Substitutions in a minibinder against Pseudomonas HigB

The target is HigB, the mRNA-degrading endonuclease of the Pseudomonas HigAB toxin-antitoxin module.

Target sequence: MHLLGRDKLGPLKGRDKGLDKWIVSWVSEVIHASWNDSADLLAQFPKAQQIASGIFRFCVVTGNYMIEVRVAFPQRVALITTLITIEESNGH

Starting binder sequence: MTKKEILESYMSEINSLIEQIKKVMGKDLVREAELKRERSKVLQKMAILLEENQDLFNEYEEDVIEILNKAIATN

In silico complex, binder last:
């Protein structure tokens, strides 16, 4: 996939070595992915959530963040729109 | 042409193709498929340009999101 909006991940970088490794791995997996539809995406990322047509949220390894991504499957485009913090949702 | 002018040309072409798709969608299946194929080519060129030019993407982010949403809605 062509991955756009990678600068949205900036606030996560440099906080934790495990998180940094997860980000590098996740970016690599998305760039090298060839998803034809939502089934391919969800098979590769079983914990991901489809919240609307072409809109997905990926769970970050710590569980405190989600990455919201817009995906155009025919065009091979994945666009990072939002970094979501889940502190209030999880009762923290 | 500057990269900005190239991007604006891609966005204009994609918007025109989206409007043409809406007119034939569900009516002329052959023409619909041809237009969708052409939109995918231009949208991939735009994505490659923006993938290589993050500062340009940051400047046009809202316009790119809008175009992507319109394309997803007519896929």

All structures and binding effects here come from computation, and none has been checked by experiment.

Round 1 combines p.Leu43Ile, p.Phe57Tyr and p.Leu68Asp, and predicted affinity falls sharply. In the parent, here the starting design, Leu43 rests against target Gln75, Phe57 against target Leu4, Gly5 and Leu79, and Leu68 against target Arg70, Ala72, Val77 and Leu79. The variant has no reliable pose. Burying a charged aspartate in that largely nonpolar patch is a plausible cost, but it cannot be separated from the other changes.

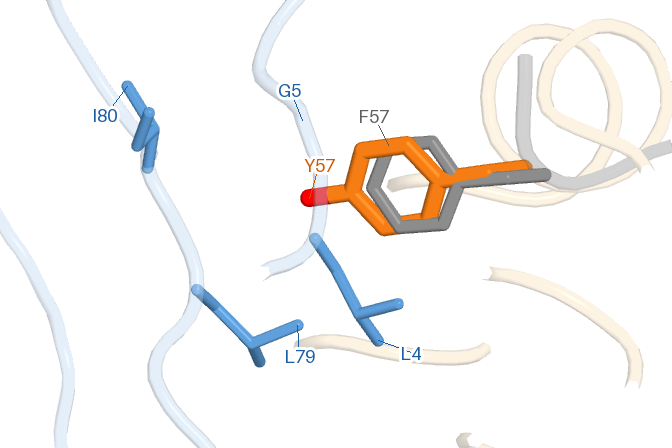
Binder p.Phe57Tyr beside target Leu4, Gly5, Leu79 and Ile80, with the old side chain gray, the new one orange and target residues blue. Here and below, any dashes link polar atoms that lie close in one sampled model; some don't hold up in repeat predictions, and the text doesn't count them.

Round 2 tries p.Glu62Ala, which leaves predicted affinity essentially unchanged. Neither side chain on the binder's third helix makes a lasting target contact, so there is probably little to lose. The parent stays.

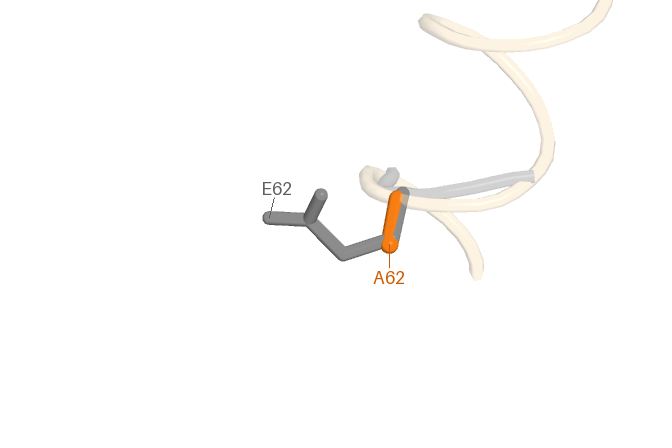
Binder p.Glu62Ala, with no target residue near enough to draw.

With p.Ile65Ala in round 3, the design performs about as well as the parent in silico. Ile65 lies against target Leu79 and Thr81, whereas alanine only grazes Leu79. This packing seems to contribute little, a reminder that a visible contact need not be an important one. Ile65 is retained.

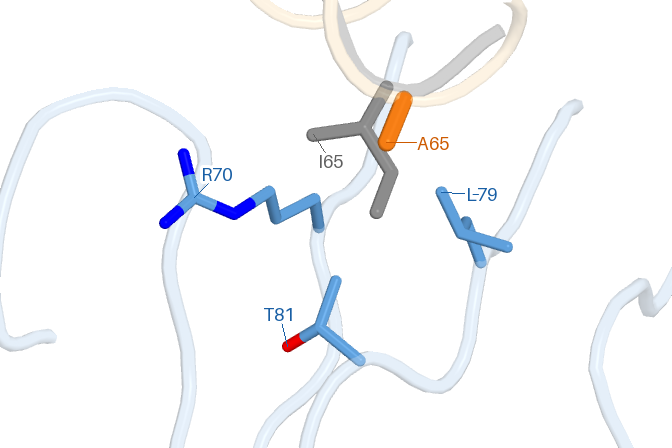
Binder p.Ile65Ala near target Arg70, Leu79 and Thr81.

Round 4 introduces p.Ser40Gly, and predicted affinity drops steeply. Ser40, on the binder's second helix, hydrogen bonds to target Gln75. Glycine hardly reaches that residue, and binder Gln44 also loses its packing there. The missing hydroxyl is a likely cause, and glycine's flexibility may loosen the helix too.

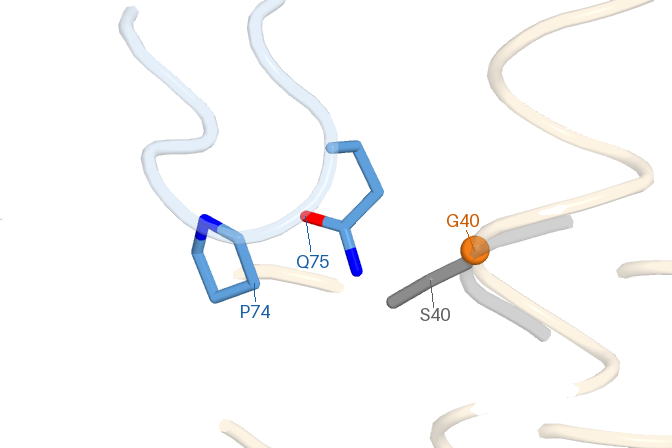
Binder p.Ser40Gly near target Pro74 and Gln75.

In round 5, p.Ala47Tyr underperforms the parent by a wide margin in silico. Ala47 sits against target His2, and with tyrosine the complex cannot be placed with confidence. The simplest inference is that the second helix comes too close to the target here to fit an aromatic ring.

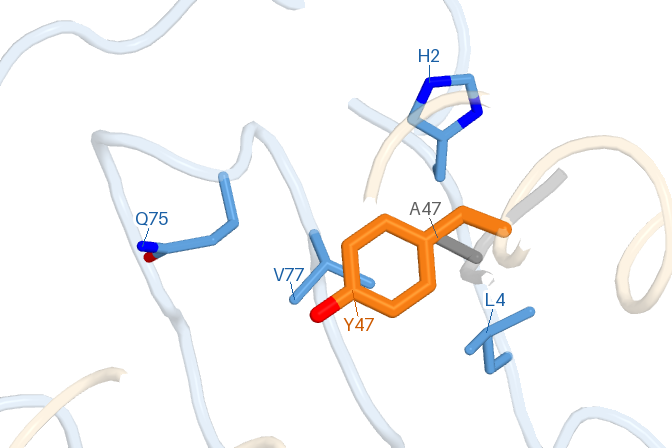
Binder p.Ala47Tyr near target His2, Leu4, Gln75 and Val77.

Round 6 makes p.Leu43Arg, and predicted affinity falls a long way. Leucine provides a compact nonpolar surface for target Gln75, while arginine is long and charged, and may be hard to accommodate. The variant's pose is too uncertain to show what happens.

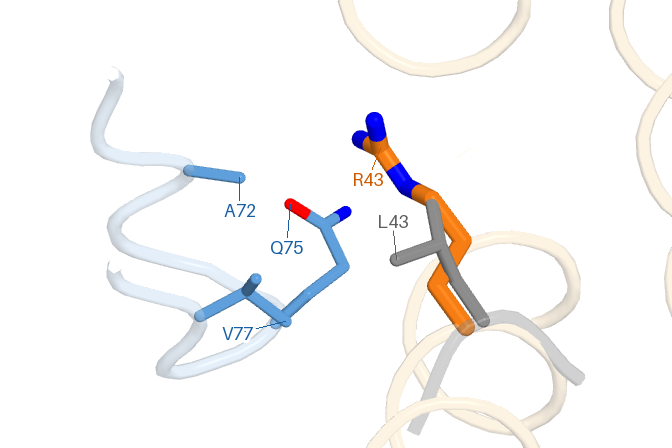
Binder p.Leu43Arg near target Ala72, Gln75 and Val77.

For p.Ser40Arg in round 7, predicted affinity falls. The hydrogen bond to target Gln75 disappears, and the new positive charge lands near target Arg76, where repulsion is likely. Binder Gln44 again loses its packing on Gln75. Binder Glu51 gains contact with target Leu4, apparently without making up the loss.

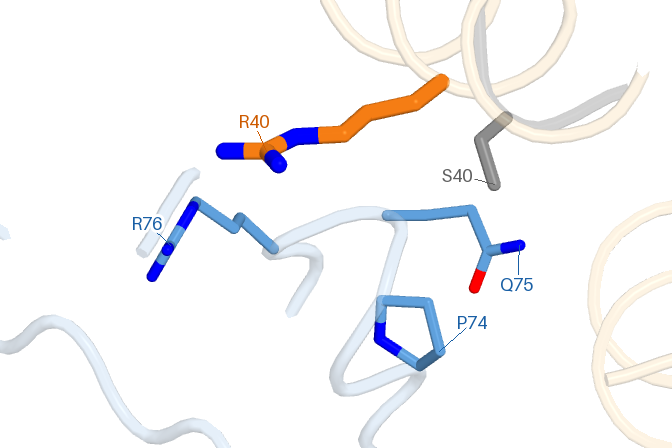
Binder p.Ser40Arg near target Pro74, Gln75 and Arg76.

Round 8 brings together p.Ser40Leu, p.Glu51Asn and p.Glu61Gln, and the variant badly underperforms in silico. In the parent, Ser40 bonds to target Gln75, Glu51 packs against target His2 and hydrogen bonds to it and the Leu3 backbone, and Glu61 forms a salt bridge with target Lys8. No dependable pose emerges. Leucine lacks the hydroxyl, asparagine has less reach and glutamine has no charge, so any of them could contribute.

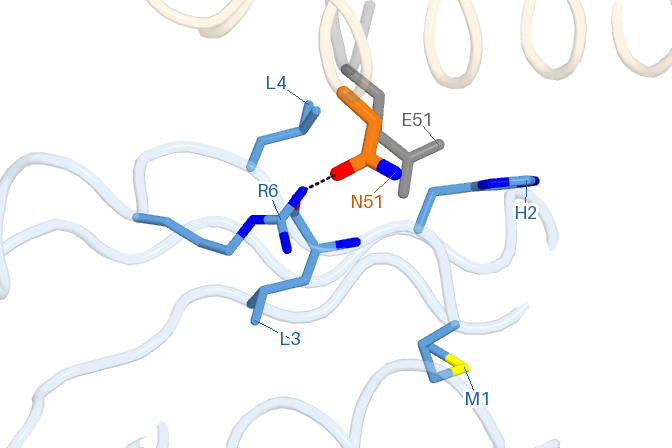
Binder p.Glu51Asn near target Met1, His2, Leu3, Leu4 and Arg6.

Round 9 tests p.Ile72Asp, and predicted affinity holds roughly level. Binder Ile72 packs against target Ala72, while aspartate instead forms a salt bridge with target Arg70. Binder Gln54 gains hydrogen bonds to the backbone of target Leu3 and Gly5, but binder Ile65 loses target Leu79, and binder Leu68 loses both Val77 and Leu79. Polar gains seem to offset lost packing. The starting design remains the parent.

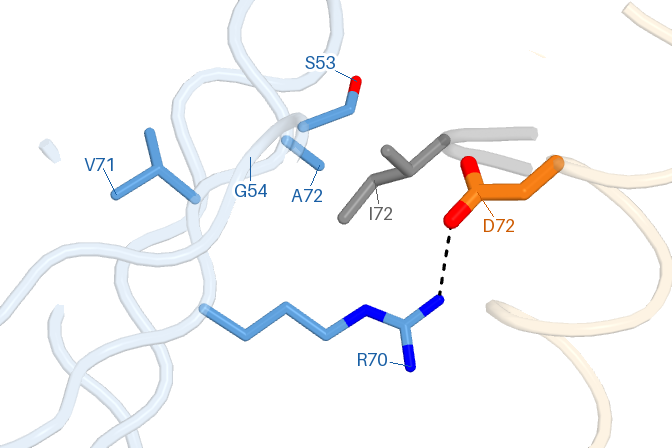
Binder p.Ile72Asp near target Ser53, Gly54, Arg70, Val71 and Ala72.

In round 10, p.Lys4Arg outperforms the parent in silico. This position is on the binder's first helix, and neither lysine nor arginine touches the target consistently, so the contacts do not explain the gain. The variant becomes the new parent.

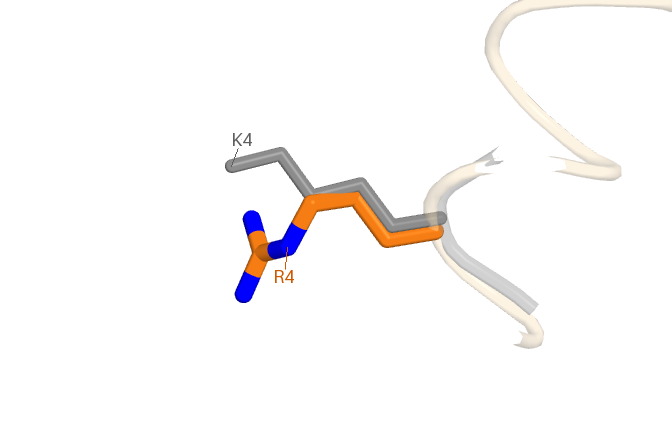
Binder p.Lys4Arg, with no target residue within drawing range.

Round 11 takes p.Leu43Ile by itself, and predicted affinity falls. Isoleucine still packs against target Gln75, but the binder's terminal Asn75 loses its packing on target Pro74 and its hydrogen bond to target Gln75. Branching closer to the backbone may shift the local fit in this parent. Leu43 stays.

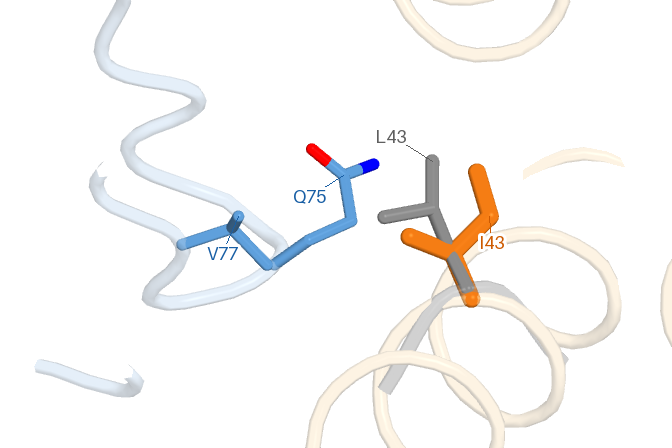
Binder p.Leu43Ile near target Gln75 and Val77.

Round 12 combines p.Ala47Gln, p.Gln54Met and p.Leu68Gln, and predicted affinity is far lower. The original residues meet the target at His2, Asp7 and the patch around Val77 and Leu79, respectively. The variant has no trustworthy pose. Crowding at position 47 or a polar amide at 68 could be responsible, though no single substitution is isolated.

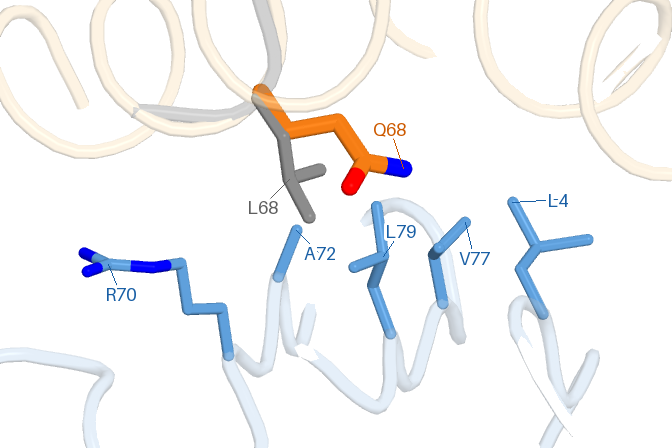
Binder p.Leu68Gln, with the variant overlaid on the earlier design's pose, near target Leu4, Arg70, Ala72, Val77 and Leu79.

Round 13 makes p.Ile72Val, which underperforms heavily in silico. Valine is only one carbon smaller, yet it loses the contact with target Ala72 and finds no stable replacement. Packing also disappears between binder Gln44 and target Gln75, binder Leu68 and target Val77, and binder Asn75 and target Pro74. Isoleucine's reach may help seat this end of the binder, and valine, unlike aspartate, has no salt bridge to offer instead.

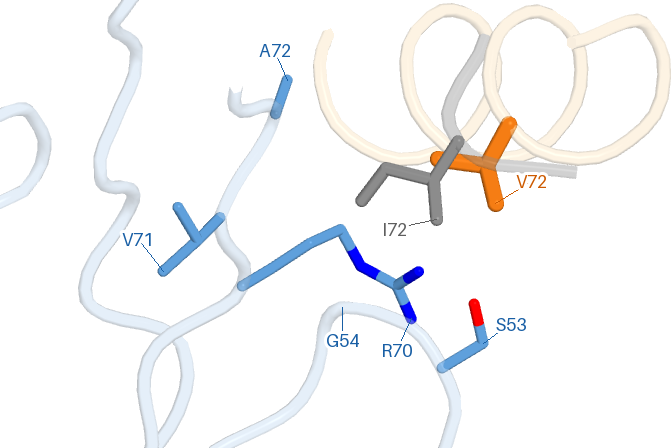
Binder p.Ile72Val near target Ser53, Gly54, Arg70, Val71 and Ala72.

With p.Glu51Arg, p.Asn69His and p.Ile72Val in round 14, predicted affinity falls drastically. The parent uses Glu51 at target His2 and Leu3, Asn69 to hydrogen bond and pack with target Arg70, and Ile72 at target Ala72. The variant's placement is unresolved. Since valine alone already carries a large predicted cost, this says little about the charge reversal or the histidine.

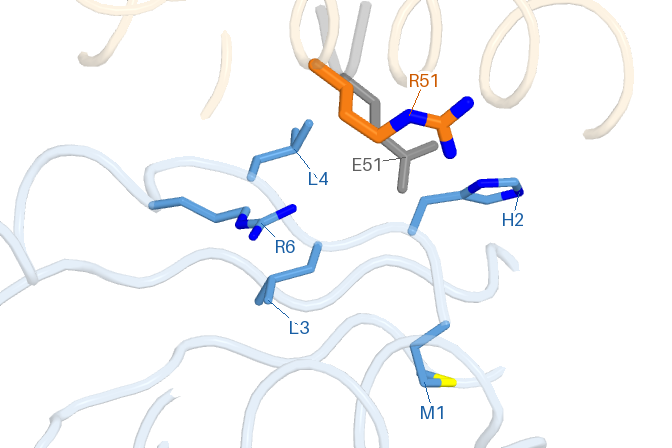
Binder p.Glu51Arg near target Met1, His2, Leu3, Leu4 and Arg6.

Round 15 tries p.Ile72Trp, and the design greatly underperforms the parent in silico. Tryptophan keeps contact with target Ala72 and also lies against Arg70. However, binder Leu68 comes away from target Val77 and Leu79, and binder Gln44 from target Gln75. The large ring may prop the interface open, without the compensating charge pair that aspartate supplies.

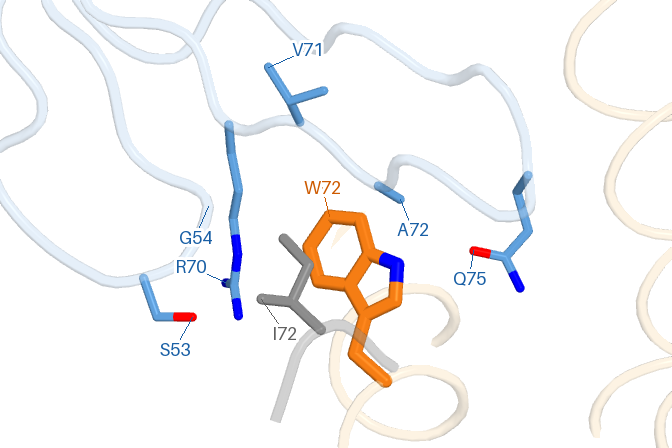
Binder p.Ile72Trp near target Ser53, Gly54, Arg70, Val71, Ala72 and Gln75.

Round 16 introduces p.Ser40Thr, and predicted affinity rises sharply. Threonine preserves serine's hydrogen bond to target Gln75 and adds packing against the same residue. Keeping the hydroxyl while supplying a methyl group probably explains the gain, and fits the losses with glycine and arginine, which both give up that bond. Thr40 joins Arg4 in the new parent.

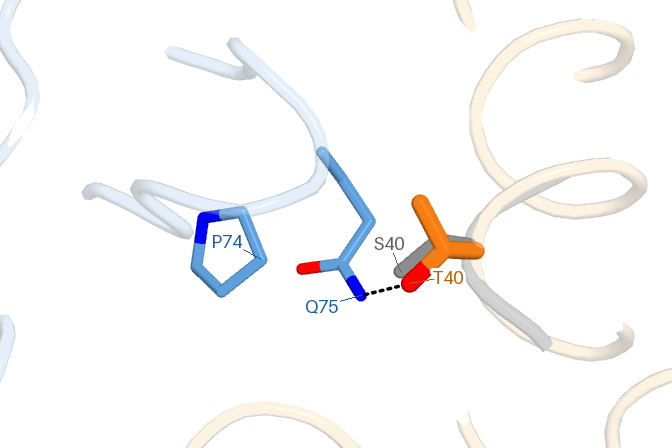
Binder p.Ser40Thr near target Pro74 and Gln75.

Round 17 combines p.Leu43Ile, p.Val64Met and p.Leu68Ile, and the variant outperforms the parent in silico. Ile43 still packs against target Gln75, and Met64, like valine, only brushes target Leu79. Ile68 keeps target Val77 and Leu79 but gives up Arg70. Elsewhere, binder Gln54 gains a hydrogen bond to the target Arg6 backbone and binder Ile72 reaches target Gly54, although binder Asp55 now sits near the like-charged target Asp7.

The gain may reflect a small resettling of the helices, and no one substitution can take the credit. Ile43 alone lowers predicted affinity in the earlier parent, so either its effect depends on context or the other changes outweigh it. All three are carried forward.

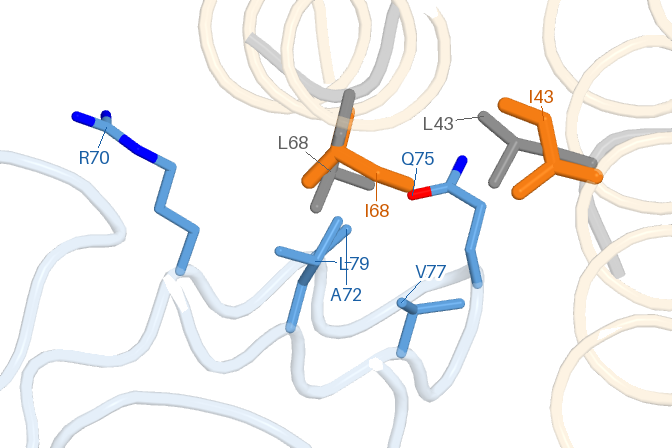
Binder p.Leu68Ile and p.Leu43Ile near target Arg70, Ala72, Gln75, Val77 and Leu79.

In round 18, p.Ile43Glu lowers predicted affinity. Isoleucine's packing on target Gln75 gives way to a glancing contact with Pro74. Binder Thr40 loses its hydrogen bond to Gln75, binder Gln44 its packing there, and binder Gln54 its bond to the target Arg6 backbone. Together with the arginine result, this suggests that position 43 suits a nonpolar side chain better than either charge. Ile43 is kept.

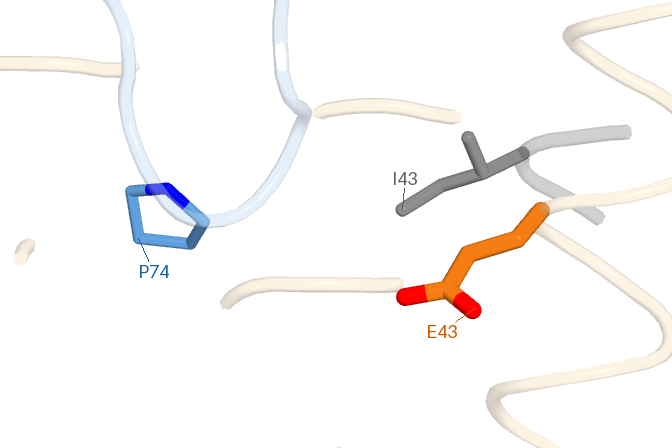
Binder p.Ile43Glu near target Pro74, with the old binder overlaid on the new pose.

The best design overall comes from round 17 and carries p.Lys4Arg, p.Ser40Thr, p.Leu43Ile, p.Val64Met and p.Leu68Ile. It far outperforms the starting design in silico, and its interface is modeled with confidence.

Final binder sequence: MTKREILESYMSEINSLIEQIKKVMGKDLVREAELKRERTKVIQKMAILLEENQDLFNEYEEDMIEIINKAIATN

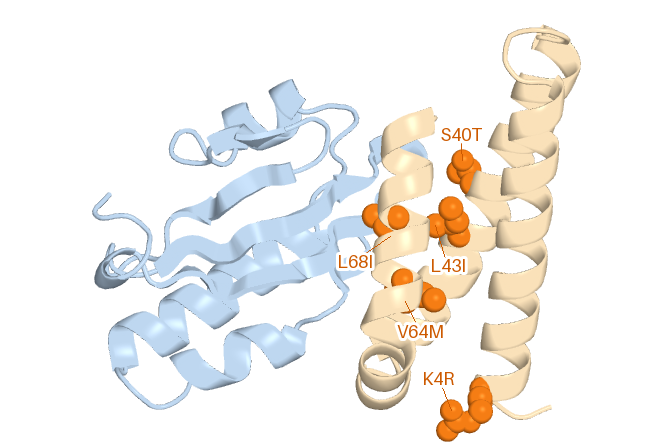
The whole final complex, with the target pale blue, the binder pale orange and side chains that differ from the start as orange spheres.

Against HigB, the predictions favor a close fit around target Gln75. That means a small hydroxyl side chain at binder position 40, with threonine the best tried, and leucine or isoleucine at 43 depending on context, supported by binder Gln44 and Asn75. Beside target His2, they favor keeping binder Ala47 small, with Ile48 packing and Glu51 hydrogen bonding alongside.

On the binder's third helix, the favored design covers target Leu4, Val77 and Leu79 with nonpolar Phe57 and Ile68. Position 72 prefers isoleucine, with aspartate a roughly equal alternative when tested. Binder Asn58, Glu61 and Asn69 provide polar partners for target Asp7, Lys8 and Arg70. Support for positions 48, 51, 57, 58, 61, 68 and 69 rests on modeled contacts or combined substitutions, so their requirements are less certain. Positions 62 and 65 tolerate alanine, and the benefit of binder Arg4 is unexplained.

The predictions argue against glycine or arginine at binder position 40, either charge at 43, a bulky ring at 47, and valine or tryptophan at 72. Polar residues at 68 also look risky, though they appear only alongside other substitutions.